Student: The target is a YlbF family regulator, with this sequence: MKEIDDALNALINVIKSTKEYNQYQTLLKKVKNEPELYGRICDYRRKSLALQLSDNENFIQENNNLQNEFADLLNIGLSNEYFAAEHQYCVMIRKIQECYLEEISIETDFLEG

The starting minibinder is: SPEEEARELIKKLASLLEEAMEKLEKGELSPEEKAKMAKEIKEEAKKLNKKATPDSELIAVALVQMAIAVIAELMQ

Structure prediction before any mutation:
Amino acid sequence: MKEIDDALNALINVIKSTKEYNQYQTLLKKVKNEPELYGRICDYRRKSLALQLSDNENFIQENNNLQNEFADLLNIGLSNEYFAAEHQYCVMIRKIQECYLEEISIETDFLEG
Amino acid sequence: SPEEEARELIKKLASLLEEAMEKLEKGELSPEEKAKMAKEIKEEAKKLNKKATPDSELIAVALVQMAIAVIAELMQ
Repeated sequence: MKEIDDALNALINVIKSTKEYNQYQTLLKKVKNEPELYGRICDYRRKSLALQLSDNENFIQENNNLQNEFADLLNIGLSNEYFAAEHQYCVMIRKIQECYLEEISIETDFLEG
Repeated sequence: SPEEEARELIKKLASLLEEAMEKLEKGELSPEEKAKMAKEIKEEAKKLNKKATPDSELIAVALVQMAIAVIAELMQ
């Protein structure tokens, strides 16, 4: 257990030292200090979540409409930087999630034969 | 389309997570049912994590994070 704890701490320290983590955290703080901008970013996120979960038969068109409604956020320097940093951090997180799910998650094979 | 495929995976995983959390809260799952739900949630989370699209990426990351936590709860 000590060896696993040490490896986990090392991994966490490496993640927190990356450009991706630090740029994301820095820009997250900056957008939160811009309440109107942050409010619009949150509005986009809430609308996107609601649309993804809906039974909307026009999903593709409605998703295009949503992206167009908030397209101006990409023309604002701070929010554009924030979205780019968020994406780069998400790419790193997805690699970690993939490794966990594929290689070390709890086995459920006893449900097979 | 990739966006429609990602959306269907999001809907499926979100539904599984909601069901699991509700049943865990009510104590309505046998150990065998917990294991079956955990396996299904794991497989859907793997699919979503791989198939996330630019428009769905943040939602996919968040749902997969929730899935990992719910799997741990089911298996304890």

All structures and outcomes here are computed predictions, and none comes from an experiment.

What happens with tyrosine in place of Asn49 in the binder's second helix, together with isoleucine in place of Leu58 in its third?

Tutor: The mutant ranks worse. In the starting design, Asn49 hydrogen-bonds to the target's Arg94 and Gln97, while Leu58 rests against target Arg45 and Glu86. The mutant cannot be placed reliably on the target, so its contacts are unknown and neither swap can be singled out. The start remains the incumbent, the best design so far.

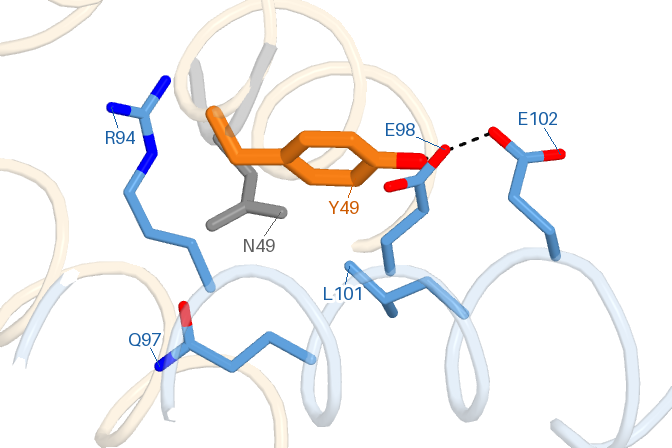
Tyrosine in place of binder Asn49, with the old side chain gray, the new one orange, and target residues including Arg94 and Gln97 blue. Here and below, any dashes link polar atoms that lie close in one sampled model; only those that persist from model to model count as bonds in the text.

Student: What about asparagine in place of Asp55, in the loop before the binder's third helix?

Tutor: Predicted affinity decreases. The aspartate hydrogen-bonds to target Asn63 and lies against Gln67. Asparagine bonds to both and to target Tyr44, but binder Ile59 loses touch with target Ser48. Extra hydrogen bonds need not make a better interface.

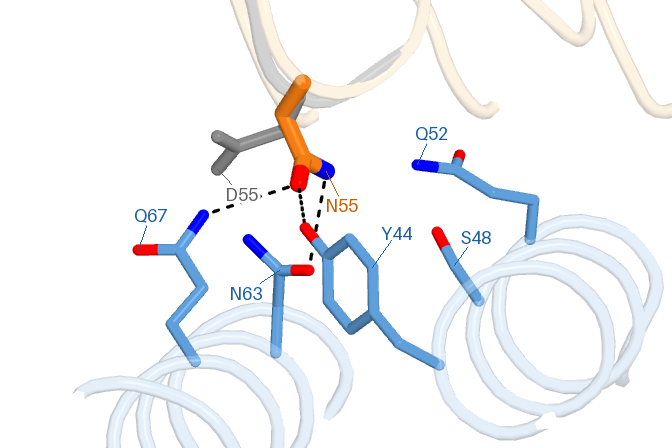
Asparagine in place of binder Asp55, with target Tyr44, Asn63 and Gln67.

Student: And valine in place of Ile59, in the binder's third helix?

Tutor: By the model, it is less likely to bind. Isoleucine reaches the target's Ser48, Leu49 and Gln52, whereas valine, one carbon smaller, keeps only Leu49. Other contacts shift too, but the simplest inference is that valine underfills this spot.

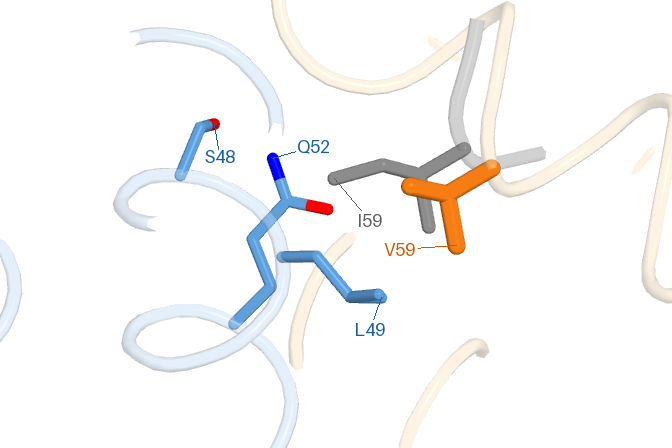
Valine in place of binder Ile59, with target Ser48, Leu49 and Gln52.

Student: How does the binder fare with leucine in place of Glu4 in the first helix and arginine in place of Lys42 in the second?

Tutor: It ranks better and becomes the incumbent, so both swaps carry forward. Glu4 lies against target Ile60, and leucine lightly brushes that residue and its neighbour Phe59, a plausible setting for a nonpolar side chain. Lys42 hydrogen-bonds to target Ser105 and the backbone of Ile106. Arginine keeps the Ser105 bond, also presses against that residue, and bonds to the backbone of target Leu101. Its broad charged end may suit this site, but the swaps come together, so neither can claim the gain.

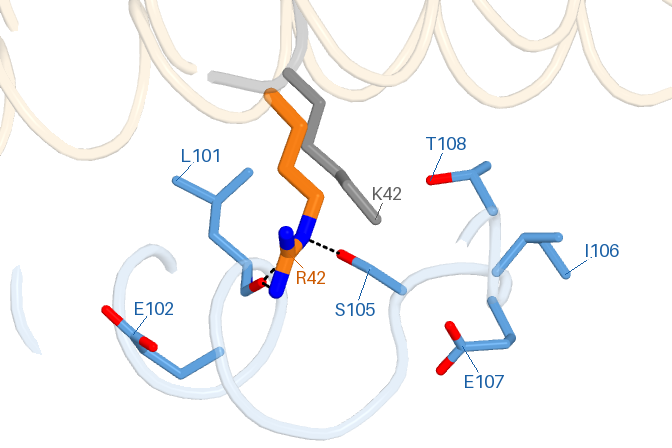
Arginine in place of binder Lys42, with target Leu101, Ser105 and Ile106.

Student: Suppose the binder has glutamate in place of Asn49 and, in its third helix, histidine in place of Val61.

Tutor: That is far inferior by the score. In the incumbent, Asn49 hydrogen-bonds to target Arg94, and Val61 nestles against target Cys90 and Arg94. Both swaps thus alter the surroundings of one arginine, but no trustworthy arrangement of the complex emerges to show which does the harm.

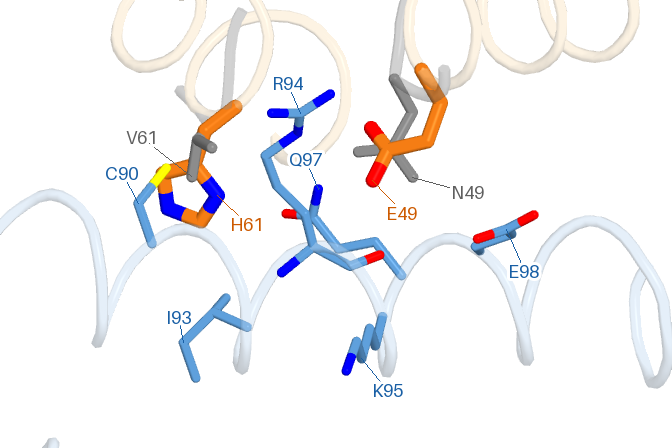
Histidine in place of binder Val61 and glutamate in place of Asn49, with target Cys90, Arg94 and Gln97.

Student: What does arginine in place of Lys11 do in the binder's first helix?

Tutor: The ranking is about the same, and lysine stays. It already touches target Leu53, bonds to the backbone of Ser54 and forms a salt bridge with the target's Asp55. Arginine contacts that stretch more extensively, but the positive charge they share may be what matters.

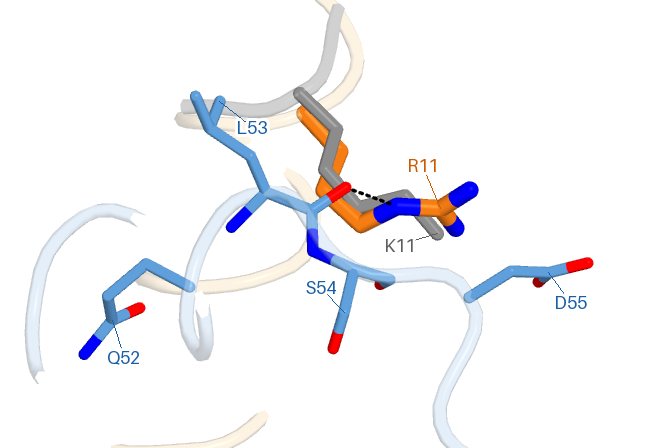
Arginine in place of binder Lys11, with target Leu53, Ser54 and Asp55.

Student: And methionine in place of Ala45, in the binder's second helix?

Tutor: Predicted affinity decreases sharply. Both side chains meet target Leu101. With methionine, some contacts appear elsewhere, but binder Arg42 loses its bond to the Leu101 backbone, and binder Lys46 and Glu57 stop packing against target Glu102 and Arg94, respectively. The longer side chain probably lacks room and shifts the helices.

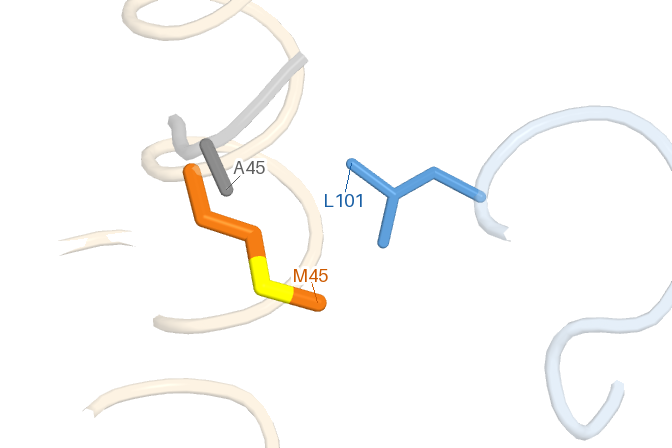
Methionine in place of binder Ala45, with target Leu101.

Student: What about arginine in place of Lys36 in the binder's second helix, plus asparagine in place of Ser56 in its loop?

Tutor: The mutant is level with the incumbent by the score, and neither swap is kept. Lys36 only grazes target Leu111, and arginine finds no lasting partner. Binder position 56 has just a faint contact with target Gln52 either way.

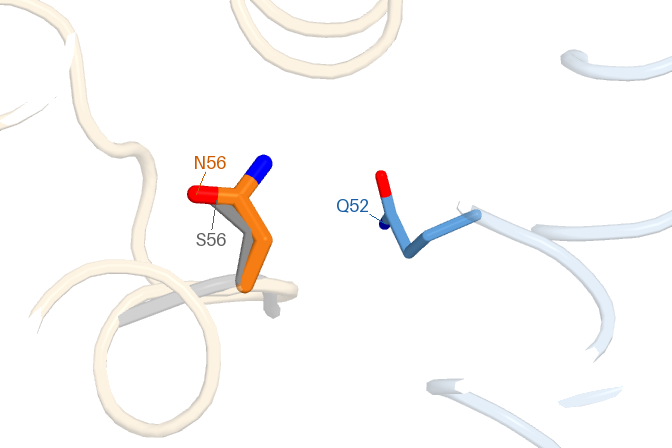
Asparagine in place of binder Ser56 in the double mutant, with target Gln52.

Student: And asparagine in place of the binder's Ser56 alone?

Tutor: Predicted affinity is essentially unchanged, so serine stays. Both residues merely skim target Gln52. This also suggests that the previous pair hides no large opposing effects.

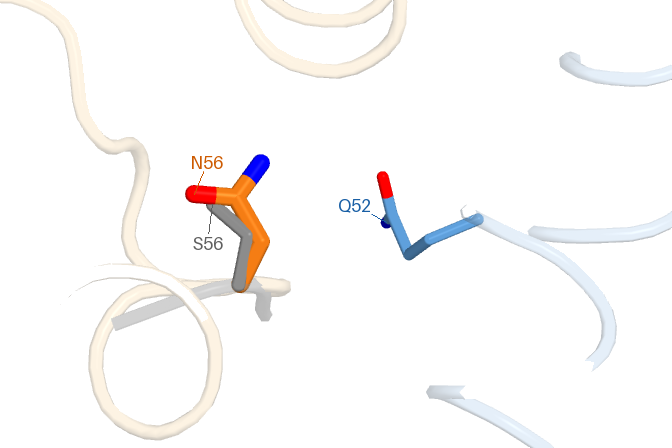
Asparagine in place of binder Ser56 alone, with target Gln52.

Student: How about serine in place of Val64, in the binder's third helix?

Tutor: It ranks far worse. Serine still meets target Gln97, as valine does, but packing is lost between binder Glu57 and target Arg94, and between binder Ile59 and target Ser48. Valine's nonpolar bulk may help seat the whole helix in a way that a small hydroxyl side chain cannot.

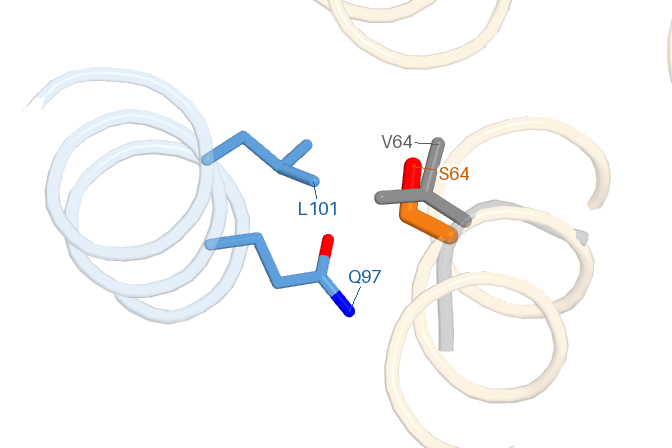
Serine in place of binder Val64, with target Gln97 and Leu101.

Student: What if the binder takes phenylalanine in place of Leu4 and leucine in place of Val61?

Tutor: The model makes it much less likely to bind. The incumbent's Leu4 sits lightly by target Phe59 and Ile60, and its Val61 against target Cys90 and Arg94. Both replacements are larger, so crowding is conceivable, but the mutant's placement is too uncertain to tell.

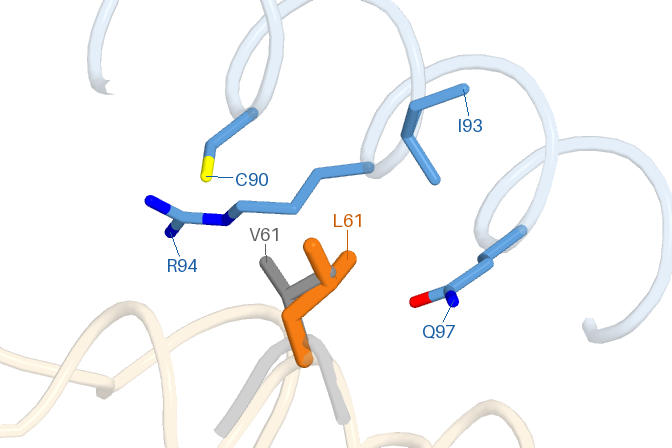
Leucine in place of binder Val61, with target Cys90, Ile93 and Arg94.

Student: In the binder's first helix, what comes of methionine in place of Glu3 with glutamate in place of Arg7?

Tutor: A large decrease in predicted affinity. Methionine settles against target Phe59, Ile60 and Asn63, which Glu3 hardly reaches. Glutamate at position 7 keeps arginine's contact with target Gln52 and Phe59, but loses its hydrogen bonds to the target backbone at Ser54 and Asn56. A carboxylate cannot donate to backbone carbonyls, which is a plausible cause, although the pairing leaves it unproven.

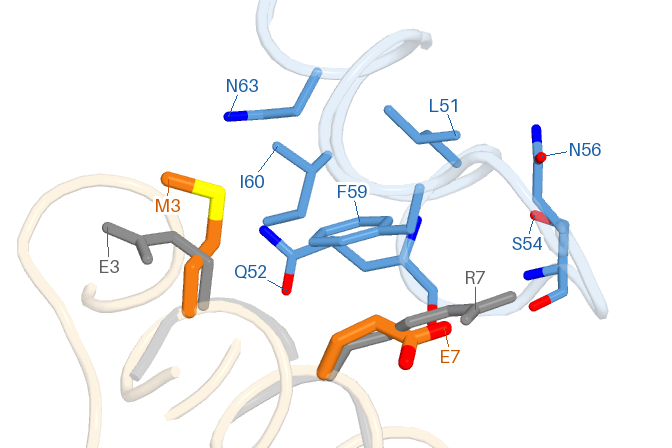
Glutamate in place of binder Arg7 and methionine in place of Glu3, with target Gln52, Ser54, Asn56 and Phe59.

Student: And lysine in place of the binder's Glu3, with phenylalanine in place of Gln65 in its third helix?

Tutor: It ranks about equally, and the incumbent stands. Lysine is as loosely engaged as glutamate with target Phe59, Ile60 and Asn63. Phenylalanine lies against target Ile93 and Gln97, where glutamine only brushes Gln97, but binder Asn49, Ile59 and Ile68 each lose some packing. Gains and losses may cancel.

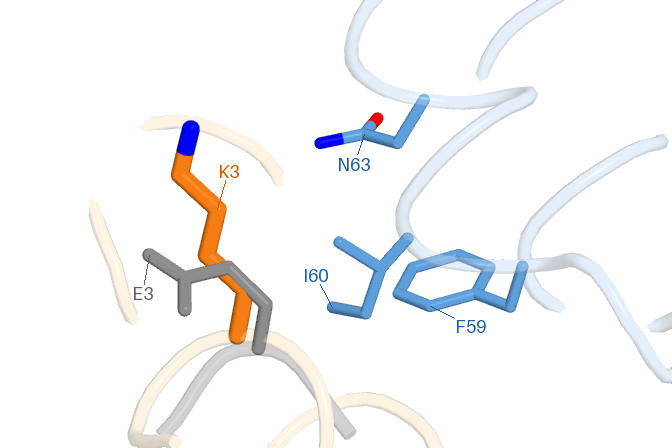
Lysine in place of binder Glu3, with target Phe59, Ile60 and Asn63.

Student: What about asparagine in place of Lys39, in the binder's second helix?

Tutor: By the model, it is about as likely to bind, and lysine is retained. A salt bridge with target Glu112 gives way to a hydrogen bond with target Thr108. This edge of the interface seems to accept either polar contact.

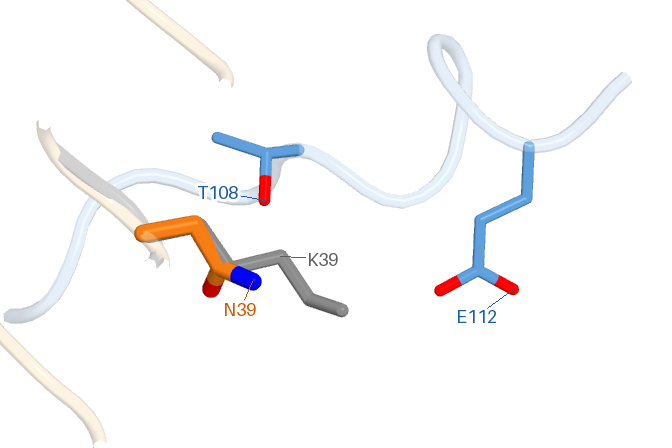
Asparagine in place of binder Lys39, with target Thr108 and Glu112.

Student: How does tyrosine in place of the binder's Val61 fare?

Tutor: It is far inferior by the score. Tyrosine leaves valine's partners, target Cys90 and Arg94, for Ile93 and Gln97, and its backbone bonds to the latter. Binder Glu57 also trades packing against target Arg94 for packing against His87. This swap isolates position 61, and the ring is probably too large for the space valine fills.

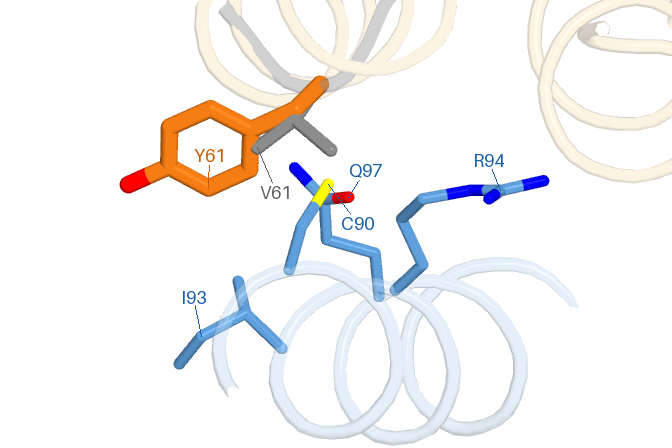
Tyrosine in place of binder Val61, with target Cys90, Ile93, Arg94 and Gln97.

Student: What of glycine in place of Glu57 and aspartate in place of Gln65, both in the binder's third helix?

Tutor: The pair ranks worse. Glu57 hydrogen-bonds to target His87, rests on Cys90 and forms a salt bridge with Arg94, and glycine gives up nearly all of that. Aspartate gains a hydrogen bond to target Gln97, while binder Asp55 loses its bond to target Asn63. Removing the glutamate is a likely cost, but both new residues are also poor helix formers, so either could contribute.

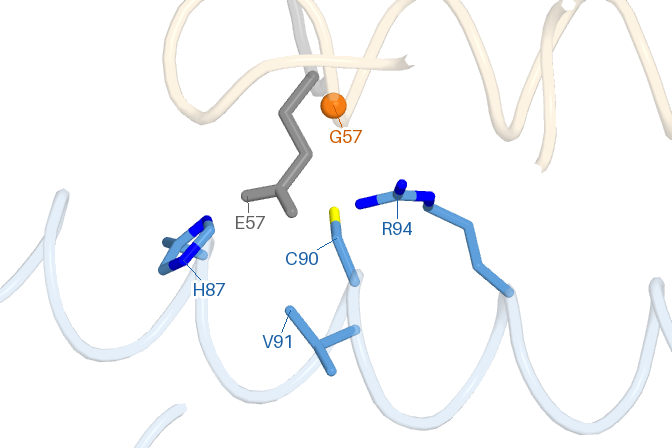
Glycine in place of binder Glu57, with target His87, Cys90 and Arg94.

Student: And histidine in place of the binder's Arg7?

Tutor: Predicted affinity increases, making this the new incumbent. Like arginine, histidine lies against target Gln52 and Phe59 and bonds to the backbone of Ser54, but its other backbone bond goes to target Gln52 instead of Asn56. Nearby, binder Lys11 shifts its packing from target Leu53 to target Asp55. A compact ring that can still donate hydrogen bonds, as glutamate cannot, may fit here with less flexibility to give up.

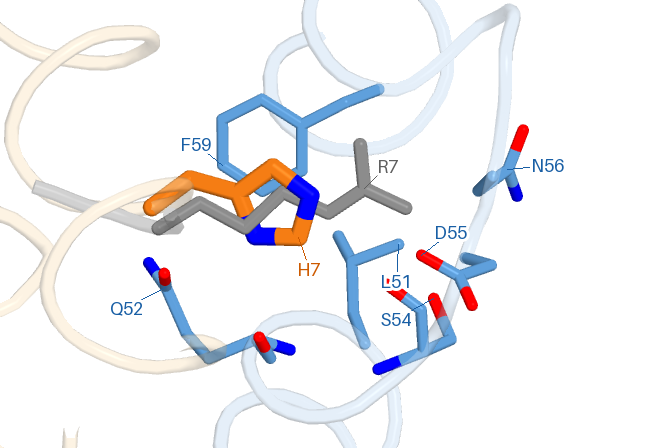
Histidine in place of binder Arg7, with target Gln52, Ser54, Asn56 and Phe59.

Student: What happens with phenylalanine in place of Leu58 and leucine in place of Val61 in the binder?

Tutor: That mutant is inferior by the score and is not kept. Phenylalanine retains Leu58's partners, target Arg45 and Glu86. Leucine at 61 keeps target Cys90 but exchanges Arg94 for Ile93, and binder Glu57 also loses its packing against Arg94. This fits a preference for valine at 61, though the two swaps are not separated.

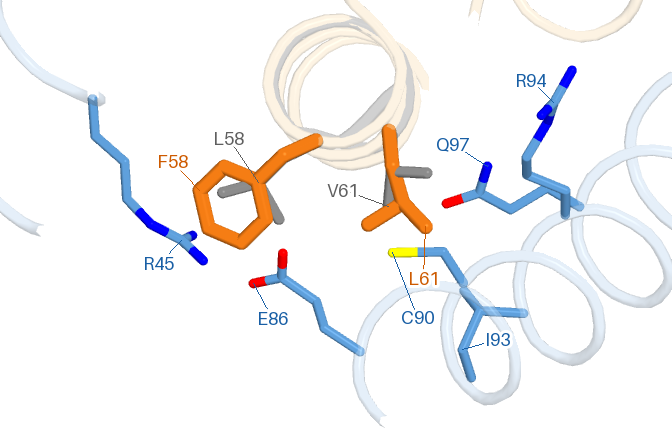
Leucine in place of binder Val61 and phenylalanine in place of Leu58, with target Arg45, Glu86, Cys90 and Arg94.

Student: Which design comes out best overall?

Tutor: The one with leucine in place of Glu4, histidine in place of Arg7 and arginine in place of Lys42. It ranks far better than the start, and its interface is predicted with confidence.

Its sequence is: SPELEAHELIKKLASLLEEAMEKLEKGELSPEEKAKMAKEIREEAKKLNKKATPDSELIAVALVQMAIAVIAELMQ

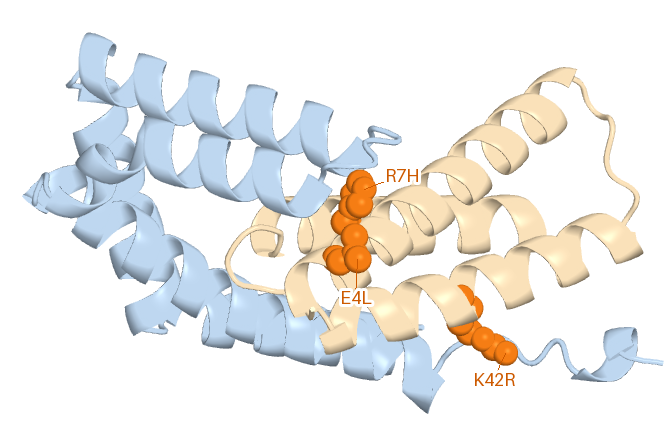
The final complex, with the target pale blue, the binder pale orange, and the side chains that differ from the start as orange spheres.

Student: So what does this target want from a binder?

Tutor: The predictions favor closely fitted nonpolar side chains in the middle: binder Ile59 against target Ser48, Leu49 and Gln52, binder Val61 against target Cys90 and Arg94, binder Val64 against target Gln97, and a small binder Ala45 against target Leu101. Around them, the best design keeps its own Leu58 and polar Asn49, Asp55 and Glu57. Several lower-ranked mutants lose the packing between that glutamate and target Arg94, so it looks worth protecting.

Toward the edges, the predictions favor histidine at binder position 7, bonding to the target's backbone, and the combination of Leu4 and Arg42. Either lysine or arginine serves at binder position 11, and positions 36, 39 and 56 tolerate the polar swaps tried.

They argue against enlarging binder positions 45 or 61, shrinking 59 or 64, and neutralizing 55. Less certainly, because those swaps come in pairs, they also disfavor a negative charge at 7, replacing Asn49, and removing the side chain at 57.